# Reading a nanobody interface, mutant by mutant

Our starting design is a 118-residue nanobody modelled against a DUF3471 domain-containing protein from an Acidobacteriota bacterium.

Target sequence: MSGFHQLRDFRYRLTVDTAVISTLNGKPRVVTIPAKSTITILDGPFNGARLVEIFWEGKTLMMFTADLKAHAELVDRKKMGISD

Starting nanobody: QVQLQESGGGLVQAGGSLRLSCAASGTVSSLFIMGWYRQAPGKERELVAGILSSGDTKYADSVKSRFTISRDNAKNTVYLQMNSLKPEDTAVYYCAALKSFRDKDFYWGQGTQVTVSS

This is the structural model for those sequences.
């Protein structure tokens, strides 16, 4: 169980509109998170490091790690408040 | 429990087209995601396109507008139509499937080579 706390609660800002997966109401849908939005890592990565669970705007969503690598910048590791 | 068989790879000139197919067999009802990853020599395997059980699609930026993923539910087959191919599309293309997010295991095909000559 332990061992994921170093990724948990890290926050990233998206640099482009990014398609992620919602499973709300039991049916998967692609939803788009706008550029400049901040997301929080909740869990993962999973399945050969290809998916992570994220939190955004009160929703738990699934993101491909490829998008995290290509389209996200780390904001802080535990807390927001320090630029540069 | 799920077996994936790709076909349709080959050698093509830049600007040309190929259509990849992936037939799924086994316990294939309600696959959550089917899609395509690719791996060029010396690079990580990367997402190309995915299609959810809902029919919603997602594409990598590098292939958006040039590639189209589609699904034939009656045949449990996904297709990748690849148009306007470029040399940087050269890779082994792998079909991938995930039964549900909670299982967290992808099933993989053996891969099919696509080579785009300039």
């Amino acid at each position: 169980m332990s061992g994921f706390h170093q990724l948990r609660d890290f926050r990233y800002r998206l640099t482009v509109d990014t398609a992620v997966i919602s499973t709300l109401n039991g049916k998967p849908r692609v939803v788009t998170i706008p550029a400049k939005s901040t997301i929080t890592i909740l869990d993962g990565p999973f399945n050969g490091a290809r998916l992570v669970e994220i939190f955004w705007e009160g929703k738990t969503l699934m993101m491909f790690t490829a998008d995290l690598k290509a389209h996200a910048e780390l904001v802080d590791r535990k807390k927001m408040g320090i630029s540069d | 429990q799920v077996q994936l068989q790709e076909s349709g790879g080959g050698l093509v000139q830049a600007g040309g087209s190929l259509r990849l197919s992936c037939a799924a067999s086994g316990t294939v009802s309600s696959l959550f995601i089917m899609g395509w990853y690719r791996q060029a020599p010396g690079k990580e395997r990367e997402l190309v396109a995915g299609i959810l059980s809902s029919g919603d699609t997602k594409y990598a930026d590098s292939v958006k507008s040039r590639f189209t993923i589609s699904r034939d539910n009656a045949k449990n087959t996904v297709y990748l139509q690849m148009n306007s191919l470029k040399p940087e599309d050269t890779a082994v293309y792998y079909c991938a499937a995930l039964k549900s997010f909670r299982d967290k295991d992808f099933y993989w095909g053996q891969g099919t080579q696509v080579t785009v000559s300039s």

Residues are numbered sequentially along each chain, without an antibody numbering scheme. The nanobody's CDR2 loop lies along the target's Lys27 to Val30, while CDR3 reaches the target's loop around Asn47. CDR1 touches the target's Thr23 and Pro28, and framework residues meet its Arg50, Phe64 and Lys69.

Every structure here, and every gain, loss or tie, is a computational estimate rather than a measurement. All mutations are in the nanobody, and each mutant is built on the running best and compared with it.

## 1. What happens with tryptophan in place of Asp56 and leucine in place of Phe106?

Asp56, in CDR2, rests against the target's Arg29 and Val30 and hydrogen-bonds to the Val30 backbone. Phe106, in CDR3, touches the target's Asn47.

Result: Computed binding goes down. Leu106 keeps its contact, but Trp56 loses the hydrogen bond and trades the target's Arg29 for Ala19. The nanobody's Leu52 also loses much of its packing, suggesting that the bulky ring disturbs CDR2.

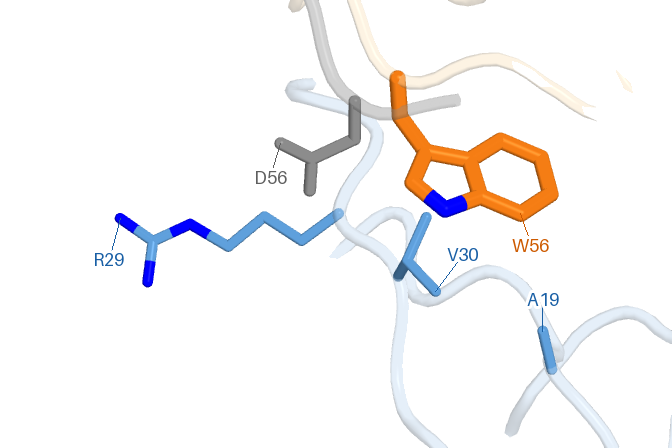
Tryptophan (orange) in place of Asp56 (gray), with the target's Ala19, Arg29 and Val30 (blue). Here and below, any dashes link polar atoms that lie close in one sampled model; the text counts only contacts that most of the models share.

## 2. How about isoleucine in place of Val28 and valine in place of Phe32?

Both sit in CDR1. Val28 has no lasting target contact, while Phe32 leans on the target's Thr23 and Pro28.

Result: A predicted gain, and both mutations join the running best. Ile28 stays clear and Val32 only grazes the target's Pro28. The nanobody's Phe101 shifts from the target's Phe46 and Leu51 toward Ile21, Thr23 and Pro28. The smaller valine may make room for it, though neither mutation is tested alone.

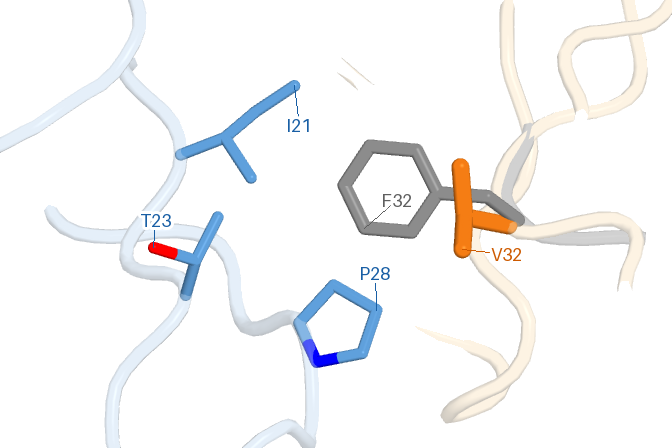
Valine in place of Phe32, with the target's Ile21, Thr23 and Pro28.

## 3. What does isoleucine in place of Ser54 do?

Ser54, in CDR2, hydrogen-bonds to the backbone of the target's Pro28.

Result: The mutant ranks lower. Ile54 touches the target's Arg29 but has no hydroxyl, and the added packing apparently cannot repay the lost hydrogen bond.

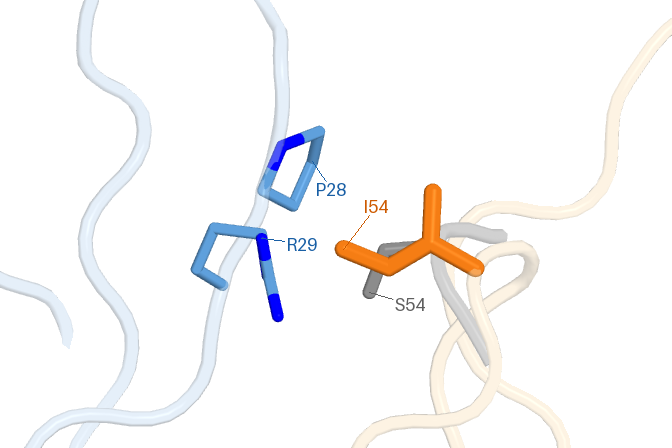
Isoleucine in place of Ser54, with the target's Pro28 and Arg29.

## 4. What about glycine in place of Lys104?

Lys104, in CDR3, makes a backbone-to-backbone hydrogen bond with the target's Gly48.

Result: This is expected to help, and Gly104 is carried forward. Its backbone bonds to the target's Asn47, while the nanobody's Asp105 gains contact with Asn47 and a bond to the Gly48 backbone. The nanobody's Asp103 gives up a backbone bond to Asn47. Glycine's flexibility probably lets the loop settle into a better fit.

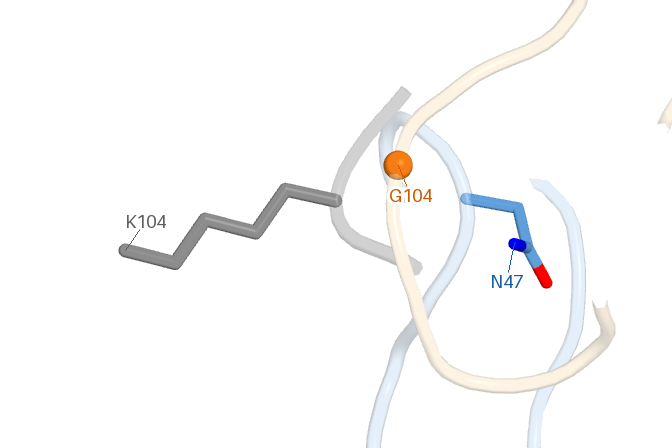
Glycine in place of Lys104, with the target's Asn47.

## 5. What follows from asparagine in place of Phe101 and glutamine in place of Arg102?

In CDR3, Phe101 nestles among the target's Ile21, Thr23, Pro28, Leu51 and Met62. Arg102 forms salt bridges with the target's Asp43 and Glu53, touches Phe46 and bonds to Asn47 through its backbone.

Result: A large predicted loss, with no reliable binding pose. Removing a hydrophobic anchor and a paired charge could each be costly, and their shares cannot be separated.

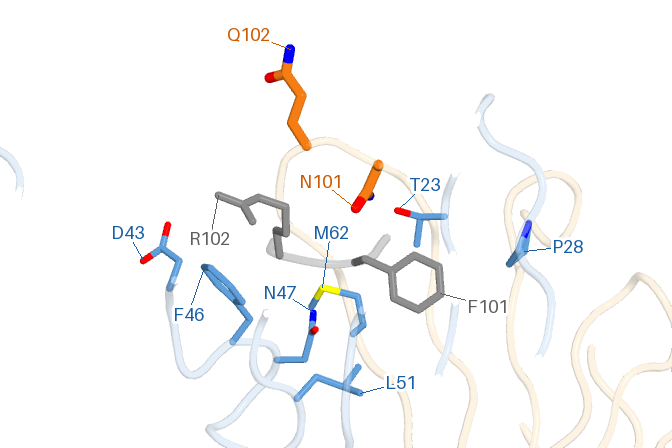
Asparagine in place of Phe101 and glutamine in place of Arg102, overlaid on the earlier pose near the target's Pro28, Asp43, Phe46 and Leu51.

## 6. What happens with lysine in place of Asp56 and histidine in place of Phe106?

In the running best, Asp56 adds a salt bridge with the target's Arg29 to its earlier contacts. Phe106 lies against the target's Asn47 and Arg50.

Result: Computed binding drops sharply, and the nanobody cannot be placed with confidence. Lysine beside the target's Arg29 plausibly turns attraction into repulsion, though histidine may contribute.

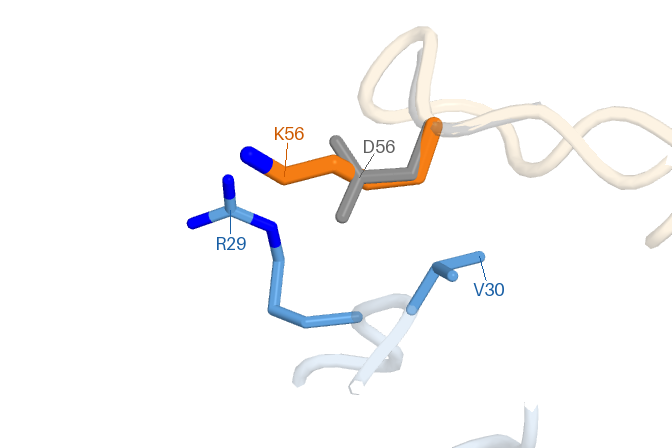
Lysine in place of Asp56, overlaid on the earlier pose with the target's Arg29 and Val30.

## 7. And lysine in place of Asp56 with methionine in place of Leu98?

Asp56 holds the target's Arg29 and Val30, and Leu98, in CDR3, touches the target's Asn47.

Result: This mutant ranks far lower. Met98 adds contact with the target's Leu51, but Lys56 loses both salt bridge and hydrogen bond, and its CDR2 neighbors lose contacts too. Lysine, shared with the previous mutant, is the likelier cause.

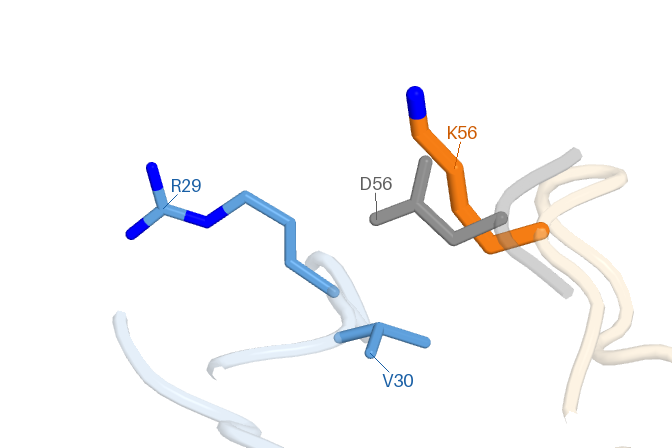
Lysine in place of Asp56, with the target's Arg29 and Val30.

## 8. What does histidine in place of Ser54 do?

Ser54 bonds to the target's Pro28 backbone and here also touches Arg29.

Result: The mutant is expected to be a much weaker binder. The pose shifts, leaving His54 bonded to the target's Tyr12 and against Leu68, and other CDR2 contacts break. As with isoleucine, a larger side chain seems unable to do serine's job.

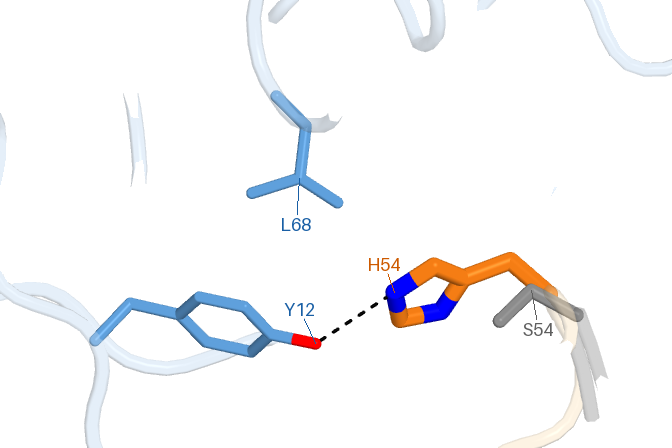
Histidine in place of Ser54, with the old binder overlaid on the new pose by the target's Tyr12 and Leu68.

## 9. How about glutamate in place of Asp56 and threonine in place of Asp105?

Asp56 pairs with the target's Arg29. Asp105, in CDR3, pairs with the target's Arg50, touches Asn47 and Gly48, and bonds to the Gly48 backbone.

Result: Together they are expected to hurt badly. Glu56 keeps the packing and the bond to the target's Val30 backbone, but misses the salt bridge. Thr105 merely brushes the target's loop. Losing both arginine pairings is a likely reason.

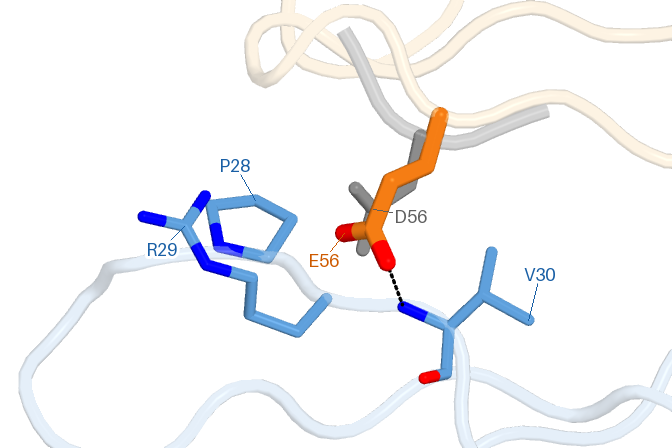
Glutamate in place of Asp56, with the target's Pro28, Arg29 and Val30.

## 10. What about phenylalanine in place of Asp105 and tyrosine in place of Phe106?

Both CDR3 residues contact the target's Asn47 and Arg50, and Asp105 also bonds to its Gly48.

Result: A predicted loss. Tyr106 preserves the old packing, but Phe105 can form neither salt bridge nor side-chain hydrogen bond. Nearby backbone bonds to the target's Asn47 rearrange, with a net loss. The missing aspartate is the stronger suspect.

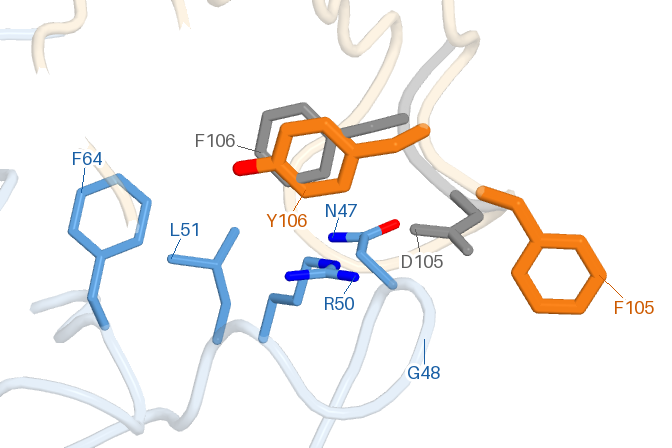
Phenylalanine in place of Asp105 and tyrosine in place of Phe106, with the target's Asn47, Gly48 and Arg50.

## 11. What follows from valine in place of Met34 and phenylalanine in place of Lys58?

Met34, in CDR1, makes no sustained target contact. Lys58, in CDR2, touches the target's Ala19 and Phe64, bonds to the Ala19 backbone and forms a salt bridge with Asp67.

Result: Computed binding goes up, and both mutations enter the running best. Phe58 gives up the polar bonds and settles against the target's Val30 and Phe64. This hydrophobic patch may suit a ring better than a charge, although Val34, still out of contact, could contribute indirectly.

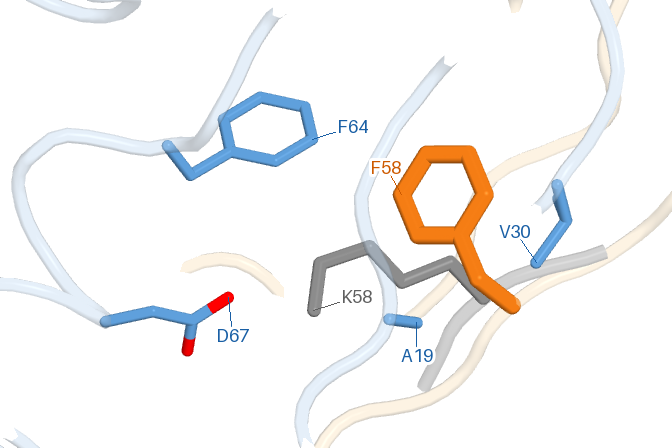
Phenylalanine in place of Lys58, with the target's Ala19, Val30, Phe64 and Asp67.

## 12. What does lysine in place of Ser53 do?

Ser53, in CDR2, only skims the target's Pro28.

Result: The mutant ranks far lower. Lys53 makes the same faint contact, while CDR3 loses interactions with the target's Asn47, Gly48 and Leu51. The local contacts do not explain this.

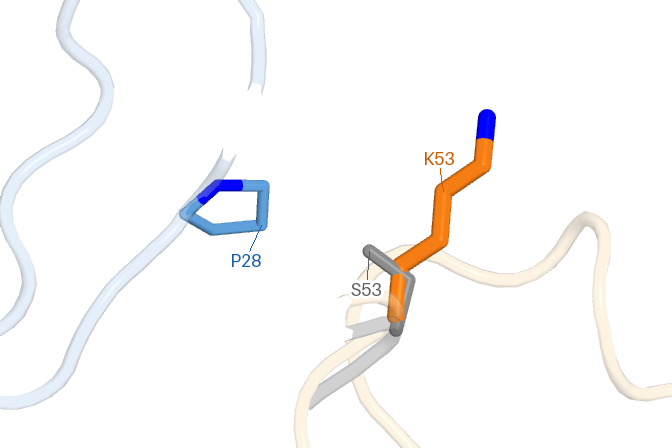
Lysine in place of Ser53, with the target's Pro28.

## 13. How about leucine in place of Gly104 and glutamate in place of Asp105?

Gly104's backbone bonds to the target's Asn47, and Asp105 engages the target's Asn47, Gly48 and Arg50.

Result: A steep predicted loss. Both new residues scarcely reach the target, and the nanobody's Ser100 and Arg102 lose their backbone bonds to its Asn47. The loop probably needs compact residues here, since keeping the negative charge does not preserve the fit.

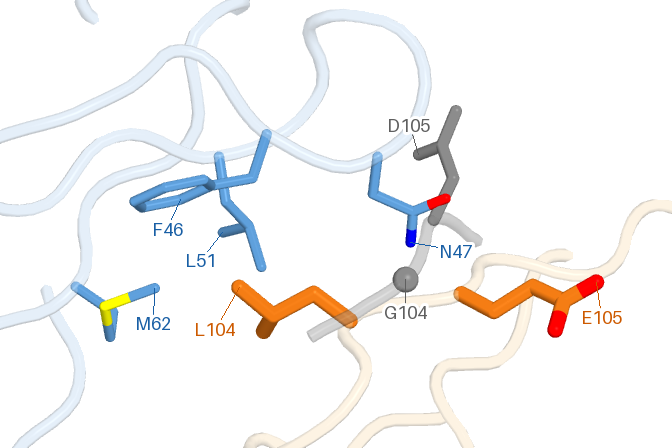
Leucine in place of Gly104 and glutamate in place of Asp105, with the old binder overlaid on the new pose by the target's Phe46 and Asn47.

## 14. What happens with serine in place of Asp56 and aspartate in place of Ser100?

Asp56 bonds to the target's Arg29 and Val30. Ser100, in CDR3, bonds to the target's Asn47 through its backbone.

Result: Computed binding falls a long way. Asp100 keeps that bond, though neighboring CDR3 contacts slip. Ser56 retains only packing against the target's Val30, suggesting that being small and polar is not enough there.

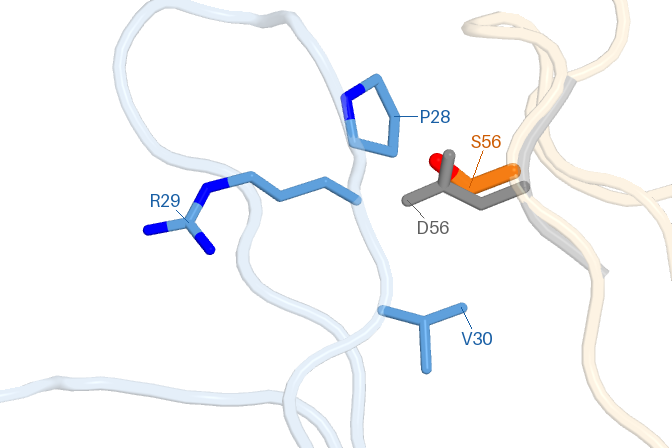
Serine in place of Asp56, with the target's Pro28, Arg29 and Val30.

## 15. What about arginine in place of Leu52?

Leu52, in CDR2, fits against the target's Ile21, Pro28, Arg29 and Val30.

Result: This is expected to hurt severely, and no dependable pose emerges. A long, positive side chain probably fits poorly on a largely hydrophobic patch bordered by another arginine.

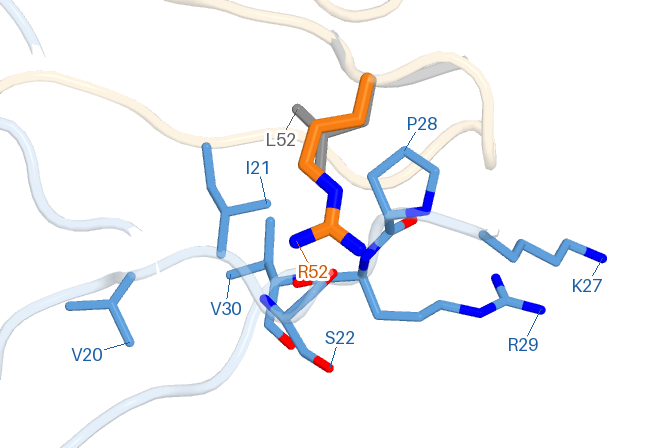
Arginine in place of Leu52, overlaid on the earlier pose with the target's Ile21, Pro28, Arg29 and Val30.

## 16. What does leucine in place of Asp56 do?

Asp56 supplies packing, a salt bridge to the target's Arg29 and a hydrogen bond to its Val30 backbone.

Result: A large predicted loss, with the pose left uncertain. Leucine roughly matches aspartate's shape but can make neither polar bond, so this single mutation points to the carboxylate as the important feature.

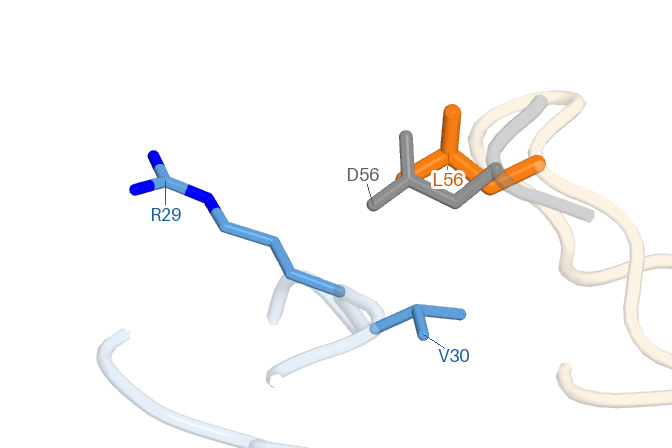
Leucine in place of Asp56, with the target's Arg29 and Val30.

## 17. What follows from leucine in place of Val32 and tyrosine in place of Arg102?

Val32 lightly touches the target's Pro28. Arg102 contacts the target's Phe46, bonds to Asn47 through its backbone and pairs with Glu53.

Result: The mutant is expected to be a far weaker binder. Leu32 presses on the target's Pro28, and Tyr102 touches Phe46 and Met62 and hydrogen-bonds to Glu53. However, the salt bridges from nanobody positions 102 and 105 vanish, as do backbone bonds to the target's Asn47. Added packing apparently cannot replace that network, though either mutation could be responsible.

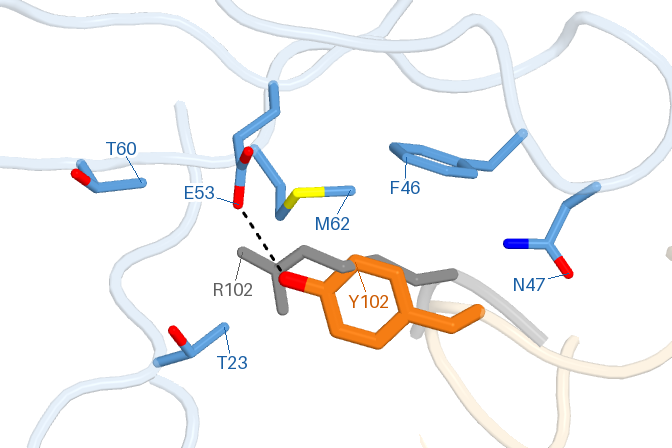
Tyrosine in place of Arg102, with the target's Phe46, Asn47, Glu53 and Met62.

## What this target wants

The overall best is mutant 11, which carries Ile28, Val32, Val34, Phe58 and Gly104. It ranks far higher than the starting design, and its predicted interface is confident.

Final nanobody: QVQLQESGGGLVQAGGSLRLSCAASGTISSLVIVGWYRQAPGKERELVAGILSSGDTFYADSVKSRFTISRDNAKNTVYLQMNSLKPEDTAVYYCAALKSFRDGDFYWGQGTQVTVSS

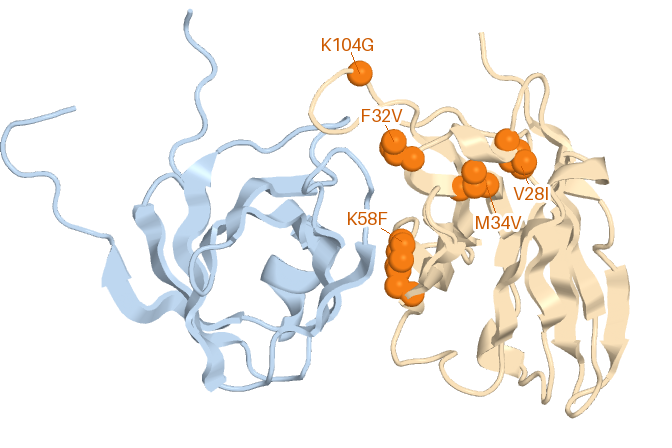
The final complex, with the target in pale blue, the nanobody in pale orange and side chains that differ from the start as orange spheres.

The predictions favor hydrophobic side chains at three nanobody positions: Leu52 against the target's Ile21 and Pro28 to Val30, Phe58 against its Val30 and Phe64, and Phe101 against its Ile21, Thr23, Pro28 and Leu51. A small residue at nanobody position 32 may give Phe101 room.

Around these, they favor precisely placed polar groups. In CDR2, Ser54 bonds to the target's Pro28 backbone, and Asp56 to its Arg29 and Val30. In CDR3, Arg102 pairs with the target's Glu53 and Asp105 with its Arg50, while Gly104 appears to help the backbone hold the target's Asn47. The evidence for positions 32, 58, 101, 102 and 105 comes only from paired mutations.

The predictions argue against positive charge at nanobody positions 52, 53 and 56, bulk at 54 and 104, and replacing either Asp56 or Asp105, even with glutamate.